Side-chain changes in a minibinder against ThiS

An isoleucine just ahead of a run of terminal glycines marks this site on ThiS, a bacterial sulfur carrier protein. The starting binder, 82 residues long, paired its fourth strand with that isoleucine's backbone and laid the rest of its sheet across neighboring nonpolar and acidic side chains.

Target sequence: MNIILNGKPRSVEDQQTVEQLVTALELTNQRIAIEVNQELVPRSTFSSTTLSEGDEVEIVGAIGGG

Starting binder: EIIVTLPAKMGRGANVIITLDLVEGLLYVKVRYRGRIARVVLILTPDEVIEYSKNLENPEFAERVVDRIRRQIERLVDELEQ

Here is the predicted structure of the unmutated complex.
Amino acid sequence: MNIILNGKPRSVEDQQTVEQLVTALELTNQRIAIEVNQELVPRSTFSSTTLSEGDEVEIVGAIGGG
Amino acid sequence: EIIVTLPAKMGRGANVIITLDLVEGLLYVKVRYRGRIARVVLILTPDEVIEYSKNLENPEFAERVVDRIRRQIERLVDELEQ
Repeated sequence: MNIILNGKPRSVEDQQTVEQLVTALELTNQRIAIEVNQELVPRSTFSSTTLSEGDEVEIVGAIGGG
Repeated sequence: EIIVTLPAKMGRGANVIITLDLVEGLLYVKVRYRGRIARVVLILTPDEVIEYSKNLENPEFAERVVDRIRRQIERLVDELEQ
């Protein structure tokens, strides 16, 4: 199935979770925030948030001197 | 997991949505201006996490947070004007 990731189409597996997407992008250990359809997905819910066809996903890296 | 949205507005038609993730210590800032959106994630210090968790029900809290991050918000609005 296809999602819109940061404004660009991306093919993902059917029933893929946000956690699996983050892992596939090699961002698991990064300080990031994720929105799905303009709603923030808390990190604690990554594994239970399933993506759907056409979902708009935004991934934003953290800024803060870290 | 505590996620709290703080509605706040800047003048000149910019809408600011601030979302706190107090477990991860993150401040998610979304600015909507002229039909466009810009986003930034800021890392909170441990002292800020404690302060913010104590002030979630304070009606003046959103204004205080906006004042504290005003420079970052203005940068996002400037990007959207470009």

Every structure and binding outcome here was computed, and none was measured. Each design was made from the parent sequence, meaning the best one so far, and compared with it.

1. The first design combined E24D and L42F. Binder loop residue E24 had made a backbone hydrogen bond to target R31 and rested against target R43, while L42, on strand 4, had grazed target I63. The pair was predicted to be tolerated, without benefit, and the parent sequence stayed. D24 kept the R43 contact but lost the hydrogen bond, and F42 still only brushed I63.

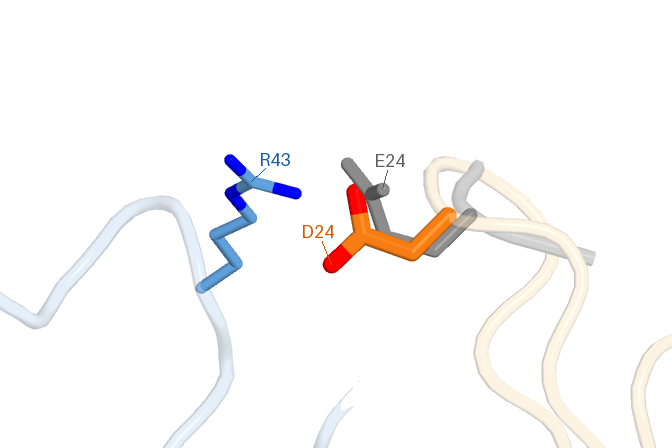
E24D beside target R43, with the old side chain gray, the new one orange and the target blue. The close-ups each come from a single predicted structure, whose polar contacts are dashed; the text counts only contacts that most of the models share.

2. E1V replaced the binder's first residue, which had touched target P42 and hydrogen-bonded to target S44. Predicted affinity was essentially unchanged, and the mutation was dropped. Valine still met P42, but the S44 bond disappeared, as did one from binder K30 to the target Q38 backbone. Neither bond seemed essential.

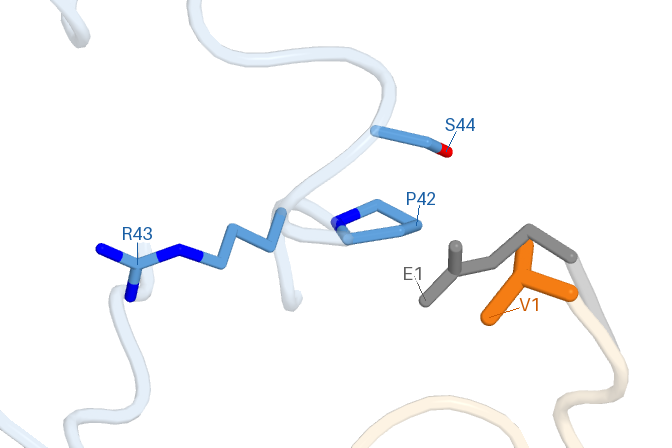
E1V with target P42, R43 and S44.

3. I3M and Y28K altered strands 1 and 3, where I3 had lain against target L40 and P42, and Y28 against target A33 and L40. This design was expected to be a far weaker binder and was discarded. It could not be placed reliably on the target. Putting a charge on a nonpolar patch was a plausible cause, though neither mutation was tested alone.

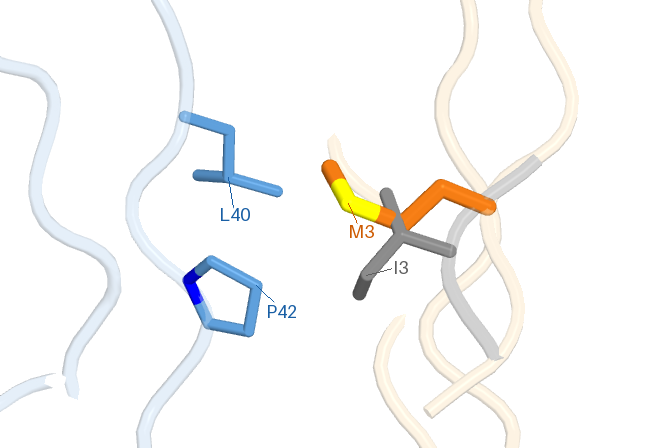
I3M overlaid on the parent pose, near target L40 and P42.

4. Next came L26Q and V41A. On strand 3, L26 had skimmed target R31, I32 and A62; on strand 4, V41 had contacted target V60 and A62 and paired its backbone with target I63. Predicted affinity increased, and this became the parent sequence. A41 gave up V60 but kept the rest, Q26 added a light touch on target A33, and binder E1 left target P42. A smaller residue may have eased the strand pairing, but the two effects could not be separated.

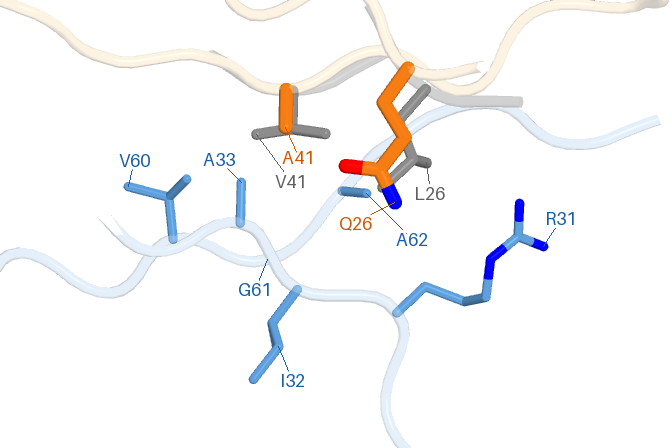
V41A and L26Q among target R31, I32, A33, V60 and A62.

5. R39A and L42R both fell on strand 4. R39 had formed salt bridges with target E35 and E58, and L42 by now leaned on target I63. The combination was computed to be strongly unfavorable and was rejected. No dependable pose emerged. Alanine cannot pair with the acids, and arginine is a poor partner for isoleucine, so either could have been responsible.

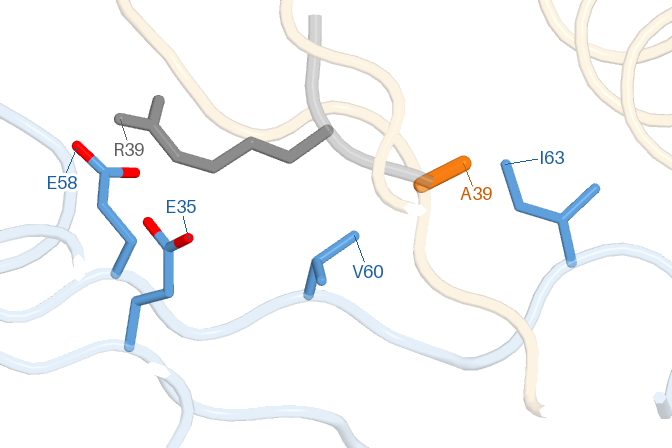
R39A with target E35, E58, V60 and I63.

6. E24S and A41S introduced two serines. In this parent, E24 had touched target P42 and hydrogen-bonded to target R43 and S44, while A41 had sat against target A62 and paired with I63. The pair was predicted to be severely damaging and was not kept. The pose was uncertain, but serine might have been too short at position 24 or too polar at 41.

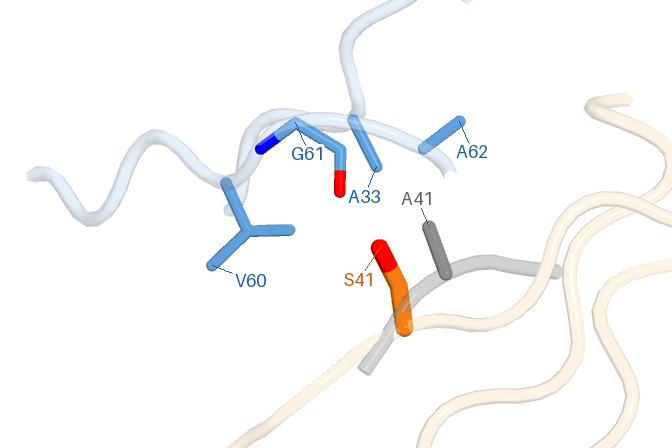
A41S overlaid on the parent pose, near target A33, V60, G61 and A62.

7. I43R changed a strand 4 residue that had contacted target R31, A62, I63 and G64. Predicted affinity held about level, so the parent sequence remained. The arginine sat near the like charge of target R31 and no longer packed against I63 or G64, yet kept the backbone hydrogen bond to I63. The backbone apparently mattered more here than the side chain.

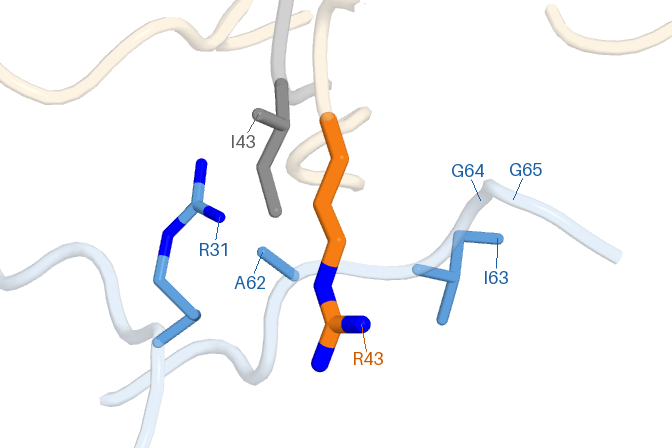
I43R with target R31 and A62 through G65.

8. E24H and K30H replaced the glutamate that had bonded to target R43 and S44 and the strand 3 lysine that had formed a salt bridge with target E35. Predicted affinity decreased sharply, and both were abandoned. No trustworthy complex was obtained. Histidine, being mostly neutral, probably could not stand in for one or both charges.

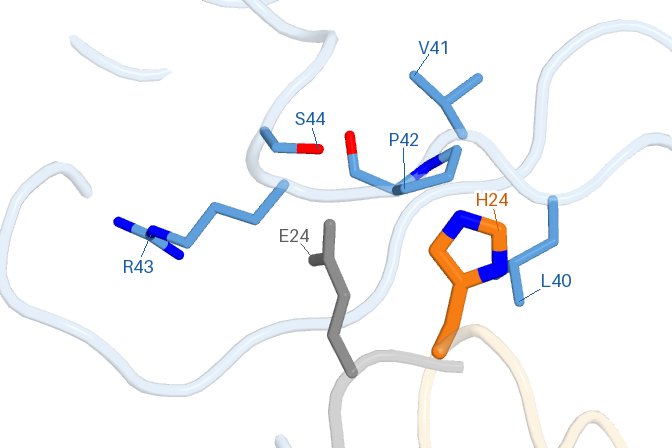
E24H overlaid on the parent pose, beside target L40 through S44.

9. E24R changed the same partner of target R43 and S44, while Q26S shortened a residue lightly touching target R31, I32, A33 and A62. A much weaker binder was expected, and the parent sequence stood. With no reliable pose, repulsion between the new arginine and target R31 or R43 remained a guess, and the serine could also have contributed.

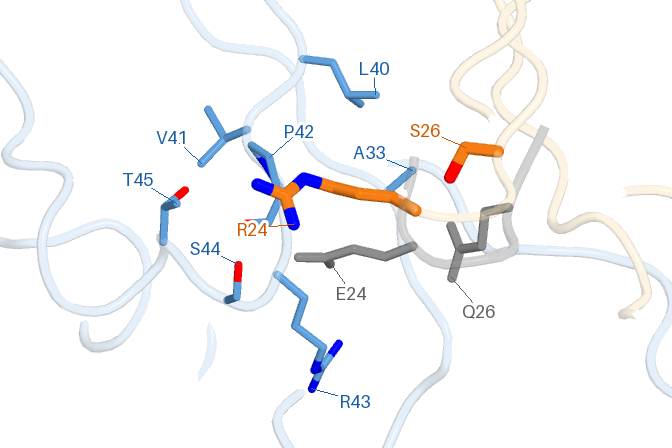
E24R and Q26S overlaid on the parent pose, near target A33 and L40 through T45.

10. D21M altered a strand 2 residue with no consistent target contact, and V40Y a strand 4 residue resting on target I63. Together they were computed to be highly unfavorable and were set aside. The binder's placement was unresolved. Tyrosine may have crowded the target's tail, although the methionine could not be ruled out.

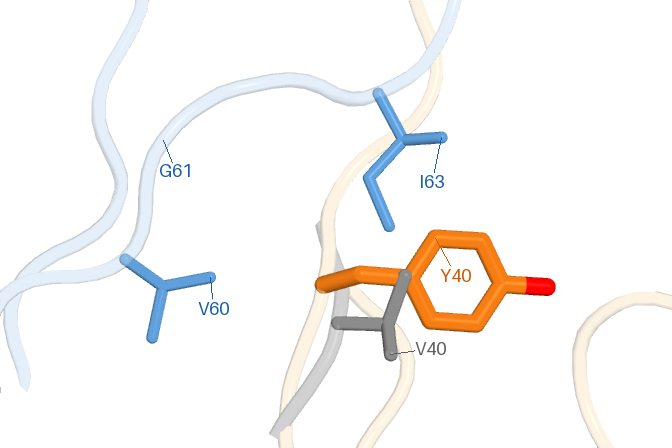
V40Y with target V60, G61 and I63.

11. Q26E, alone, exchanged an amide for an acid where the binder had brushed target R31, I32, A33 and A62. It was predicted to be very damaging and was dropped. No convincing pose remained. Since the shape hardly changed, the likely cost was stripping water from a charge in largely nonpolar surroundings, despite the nearby R31.

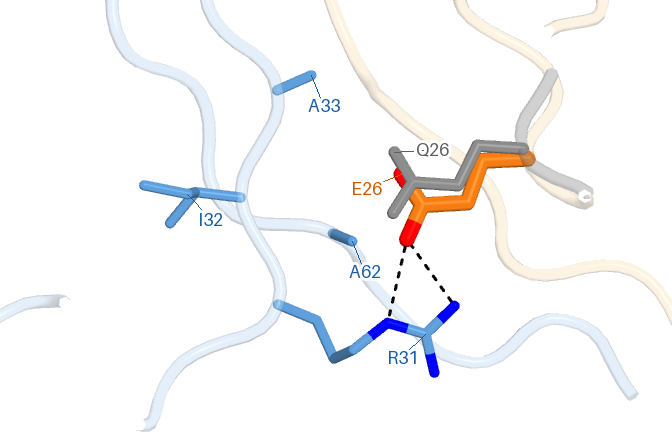
Q26E with target R31, I32, A33 and A62.

12. L42Y replaced the leucine lying against target I63. Predicted affinity decreased steeply, so leucine stayed. The complex could not be modelled with confidence. Phenylalanine had been tolerated in design 1, which suggested that the hydroxyl was more troublesome than the ring, though the surrounding sequence differed.

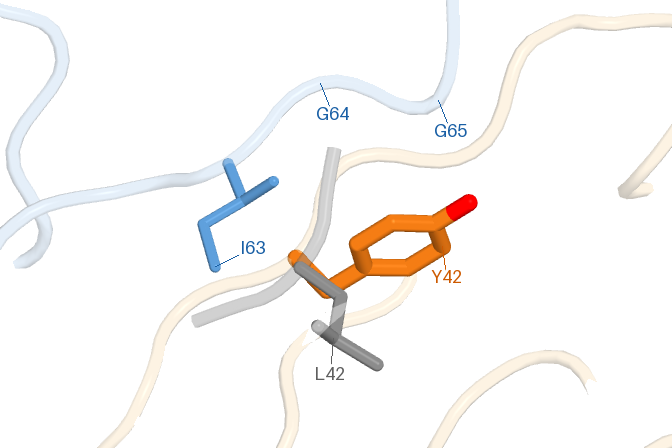
L42Y with target I63, G64 and G65.

13. E24D shortened the acid that had engaged target P42, R43 and S44, and Q26L restored leucine where glutamine had skimmed target R31 through A33 and A62. The pair was computed to be favorable and was carried forward. D24 made a backbone hydrogen bond to target R31 and bonded to the target R43 backbone, while L26 settled on target A33. Binder I3 also gained contact with target P42, and binder K30 a hydrogen bond to target Q38. Better nonpolar packing, a better seated loop or both could have accounted for the gain.

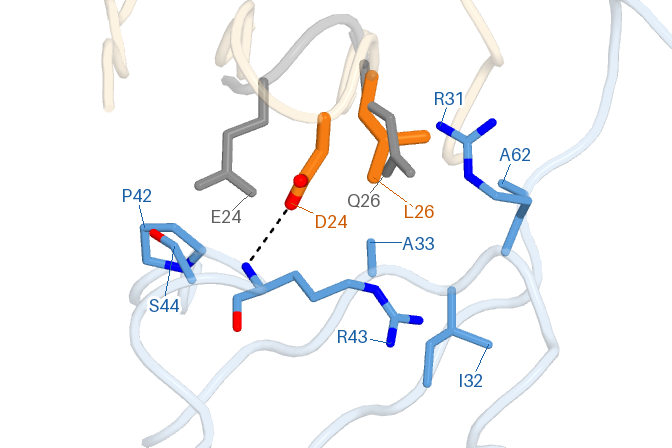
E24D and Q26L with target R31, A33, P42, R43 and S44.

14. Y28F removed the hydroxyl from a residue that had covered target A33, E35, L40 and V60 and hydrogen-bonded to E35. The result was expected to be a stronger binder and became the parent sequence. The ring kept all its packing partners. Binder D21 now met target L40, and binder V23 met L40 and P42, while binder I3, T19 and K30 lost contacts with target P42, L40 and the Q38 backbone, respectively. Releasing the hydrogen bond perhaps let the sheet settle more closely.

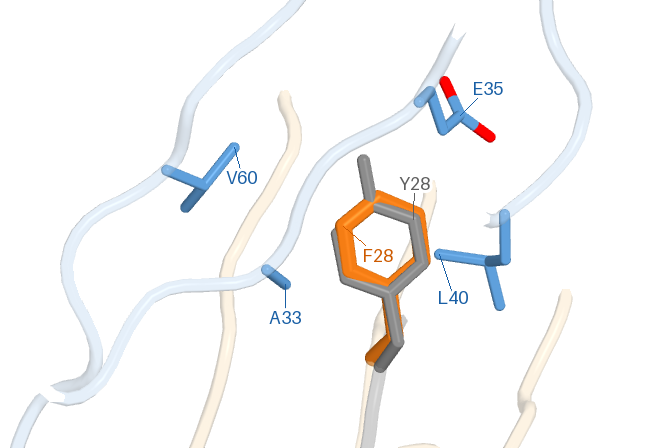
Y28F with target A33, E35, L40 and V60.

15. Q72M lay on the binder's second helix, where glutamine had only just reached target I63. The mutation was predicted to be advantageous and was retained. Methionine made no lasting contact with the target, so the contacts did not explain the gain.

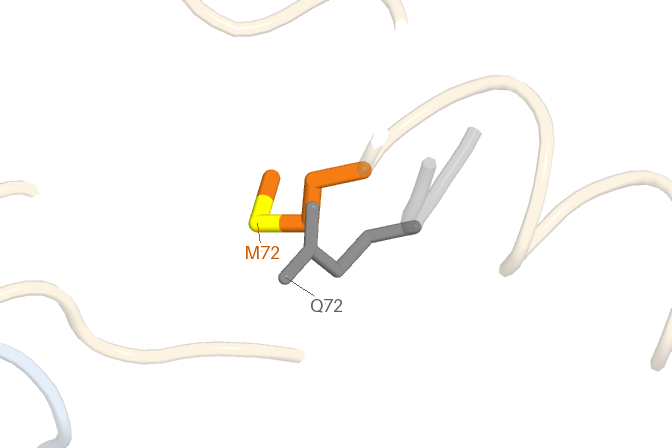
Q72M, with the parent binder overlaid on the new pose.

16. V23D and L42F changed the strand 2 valine resting on target L40 and P42 and the leucine beside target I63. A large decrease in predicted affinity followed, and neither was kept. F42 still met I63, but D23 had no steady partner. Neighboring contacts shifted too, and binder D24 lost its bond to the target R43 backbone. A charge facing a nonpolar patch was the likelier cause, though it was not tested alone.

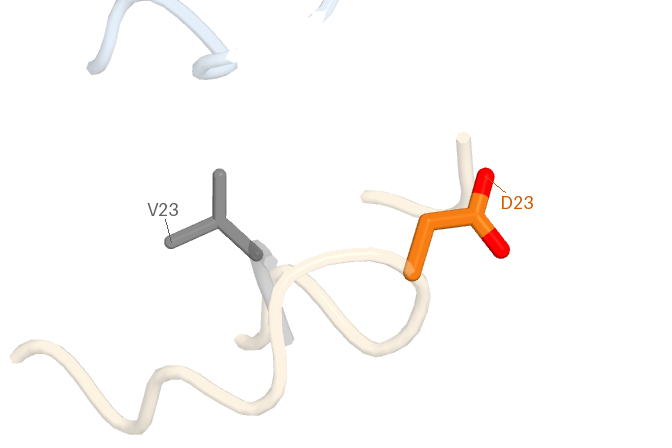
V23D, with the parent binder overlaid on the new pose.

17. E1Q and D21A removed two binder acids: E1, by now without a regular partner, and D21, which had lain against target L40. Predicted affinity increased, and both joined the parent sequence. Q1 grazed target L40 and P42, and A21 grazed L40. Binder K30 gained packing against target E35, while F28 lost target V60. Less charge beside the nonpolar patch may have helped.

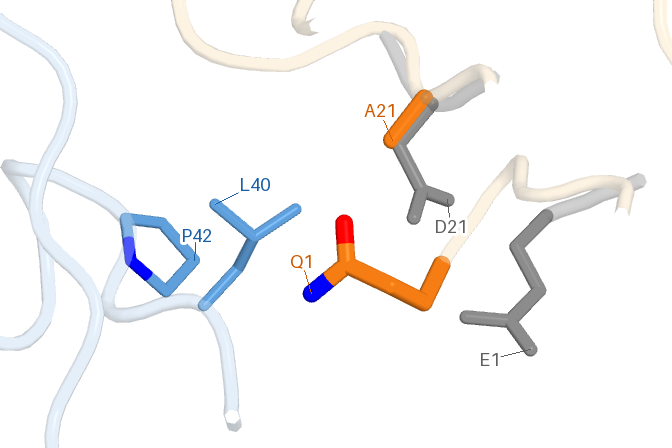
D21A and E1Q with target L40 and P42.

18. D24E lengthened the acid contacting target R31, P42 and R43, and K30Y replaced the lysine paired with target E35. This design was computed to be strongly unfavorable and was rejected. It gave no credible pose. Earlier parents had carried E24, so suspicion fell on losing the salt bridge, without proof.

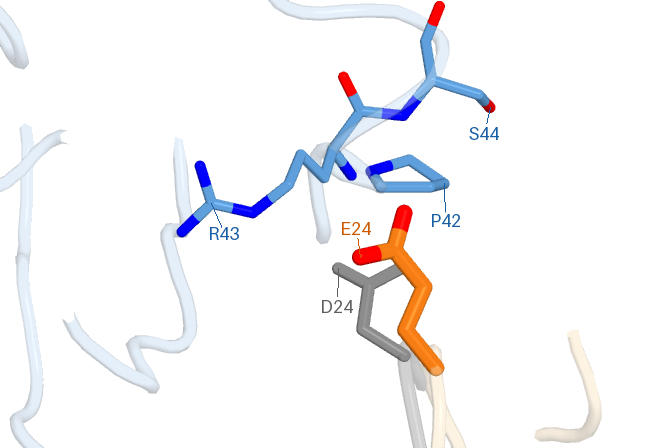
D24E overlaid on the parent pose, near target P42, R43 and S44.

Design 17 was the best overall and was expected to be a far stronger binder than the start. It carried E1Q, D21A, E24D, Y28F, V41A and Q72M.

Final binder: QIIVTLPAKMGRGANVIITLALVDGLLFVKVRYRGRIARVALILTPDEVIEYSKNLENPEFAERVVDRIRRMIERLVDELEQ

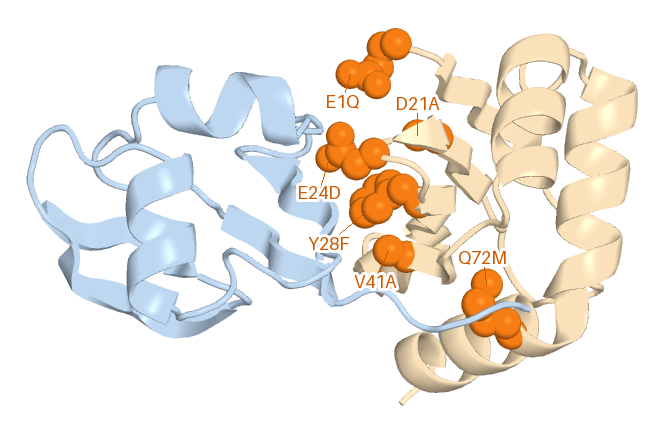
The final complex, with the target pale blue, the binder pale orange and side chains that differ from the start as orange spheres.

The predictions favored a binder strand pairing with target I63 through the backbones of positions 41 and 43, with alanine at 41, aliphatic residues at 40 and 42, and some freedom at 43. They favored nonpolar side chains across the middle of the sheet: V23 on target L40 and P42, L26 on target R31, I32 and A62, and phenylalanine over tyrosine at 28, against target A33 and L40. Charges fared best where they had partners, with binder K30 facing target E35, binder R39 facing E35 and E58, and binder D24 at the target R43 backbone.

The clearest things to avoid were glutamate at binder position 26 and tyrosine at 42. With less certainty, because the mutations came in pairs, the predictions also disfavored charges at 23 or 28, a bulky ring at 40, and loss of the acid at 24 or the positive charges at 30 and 39.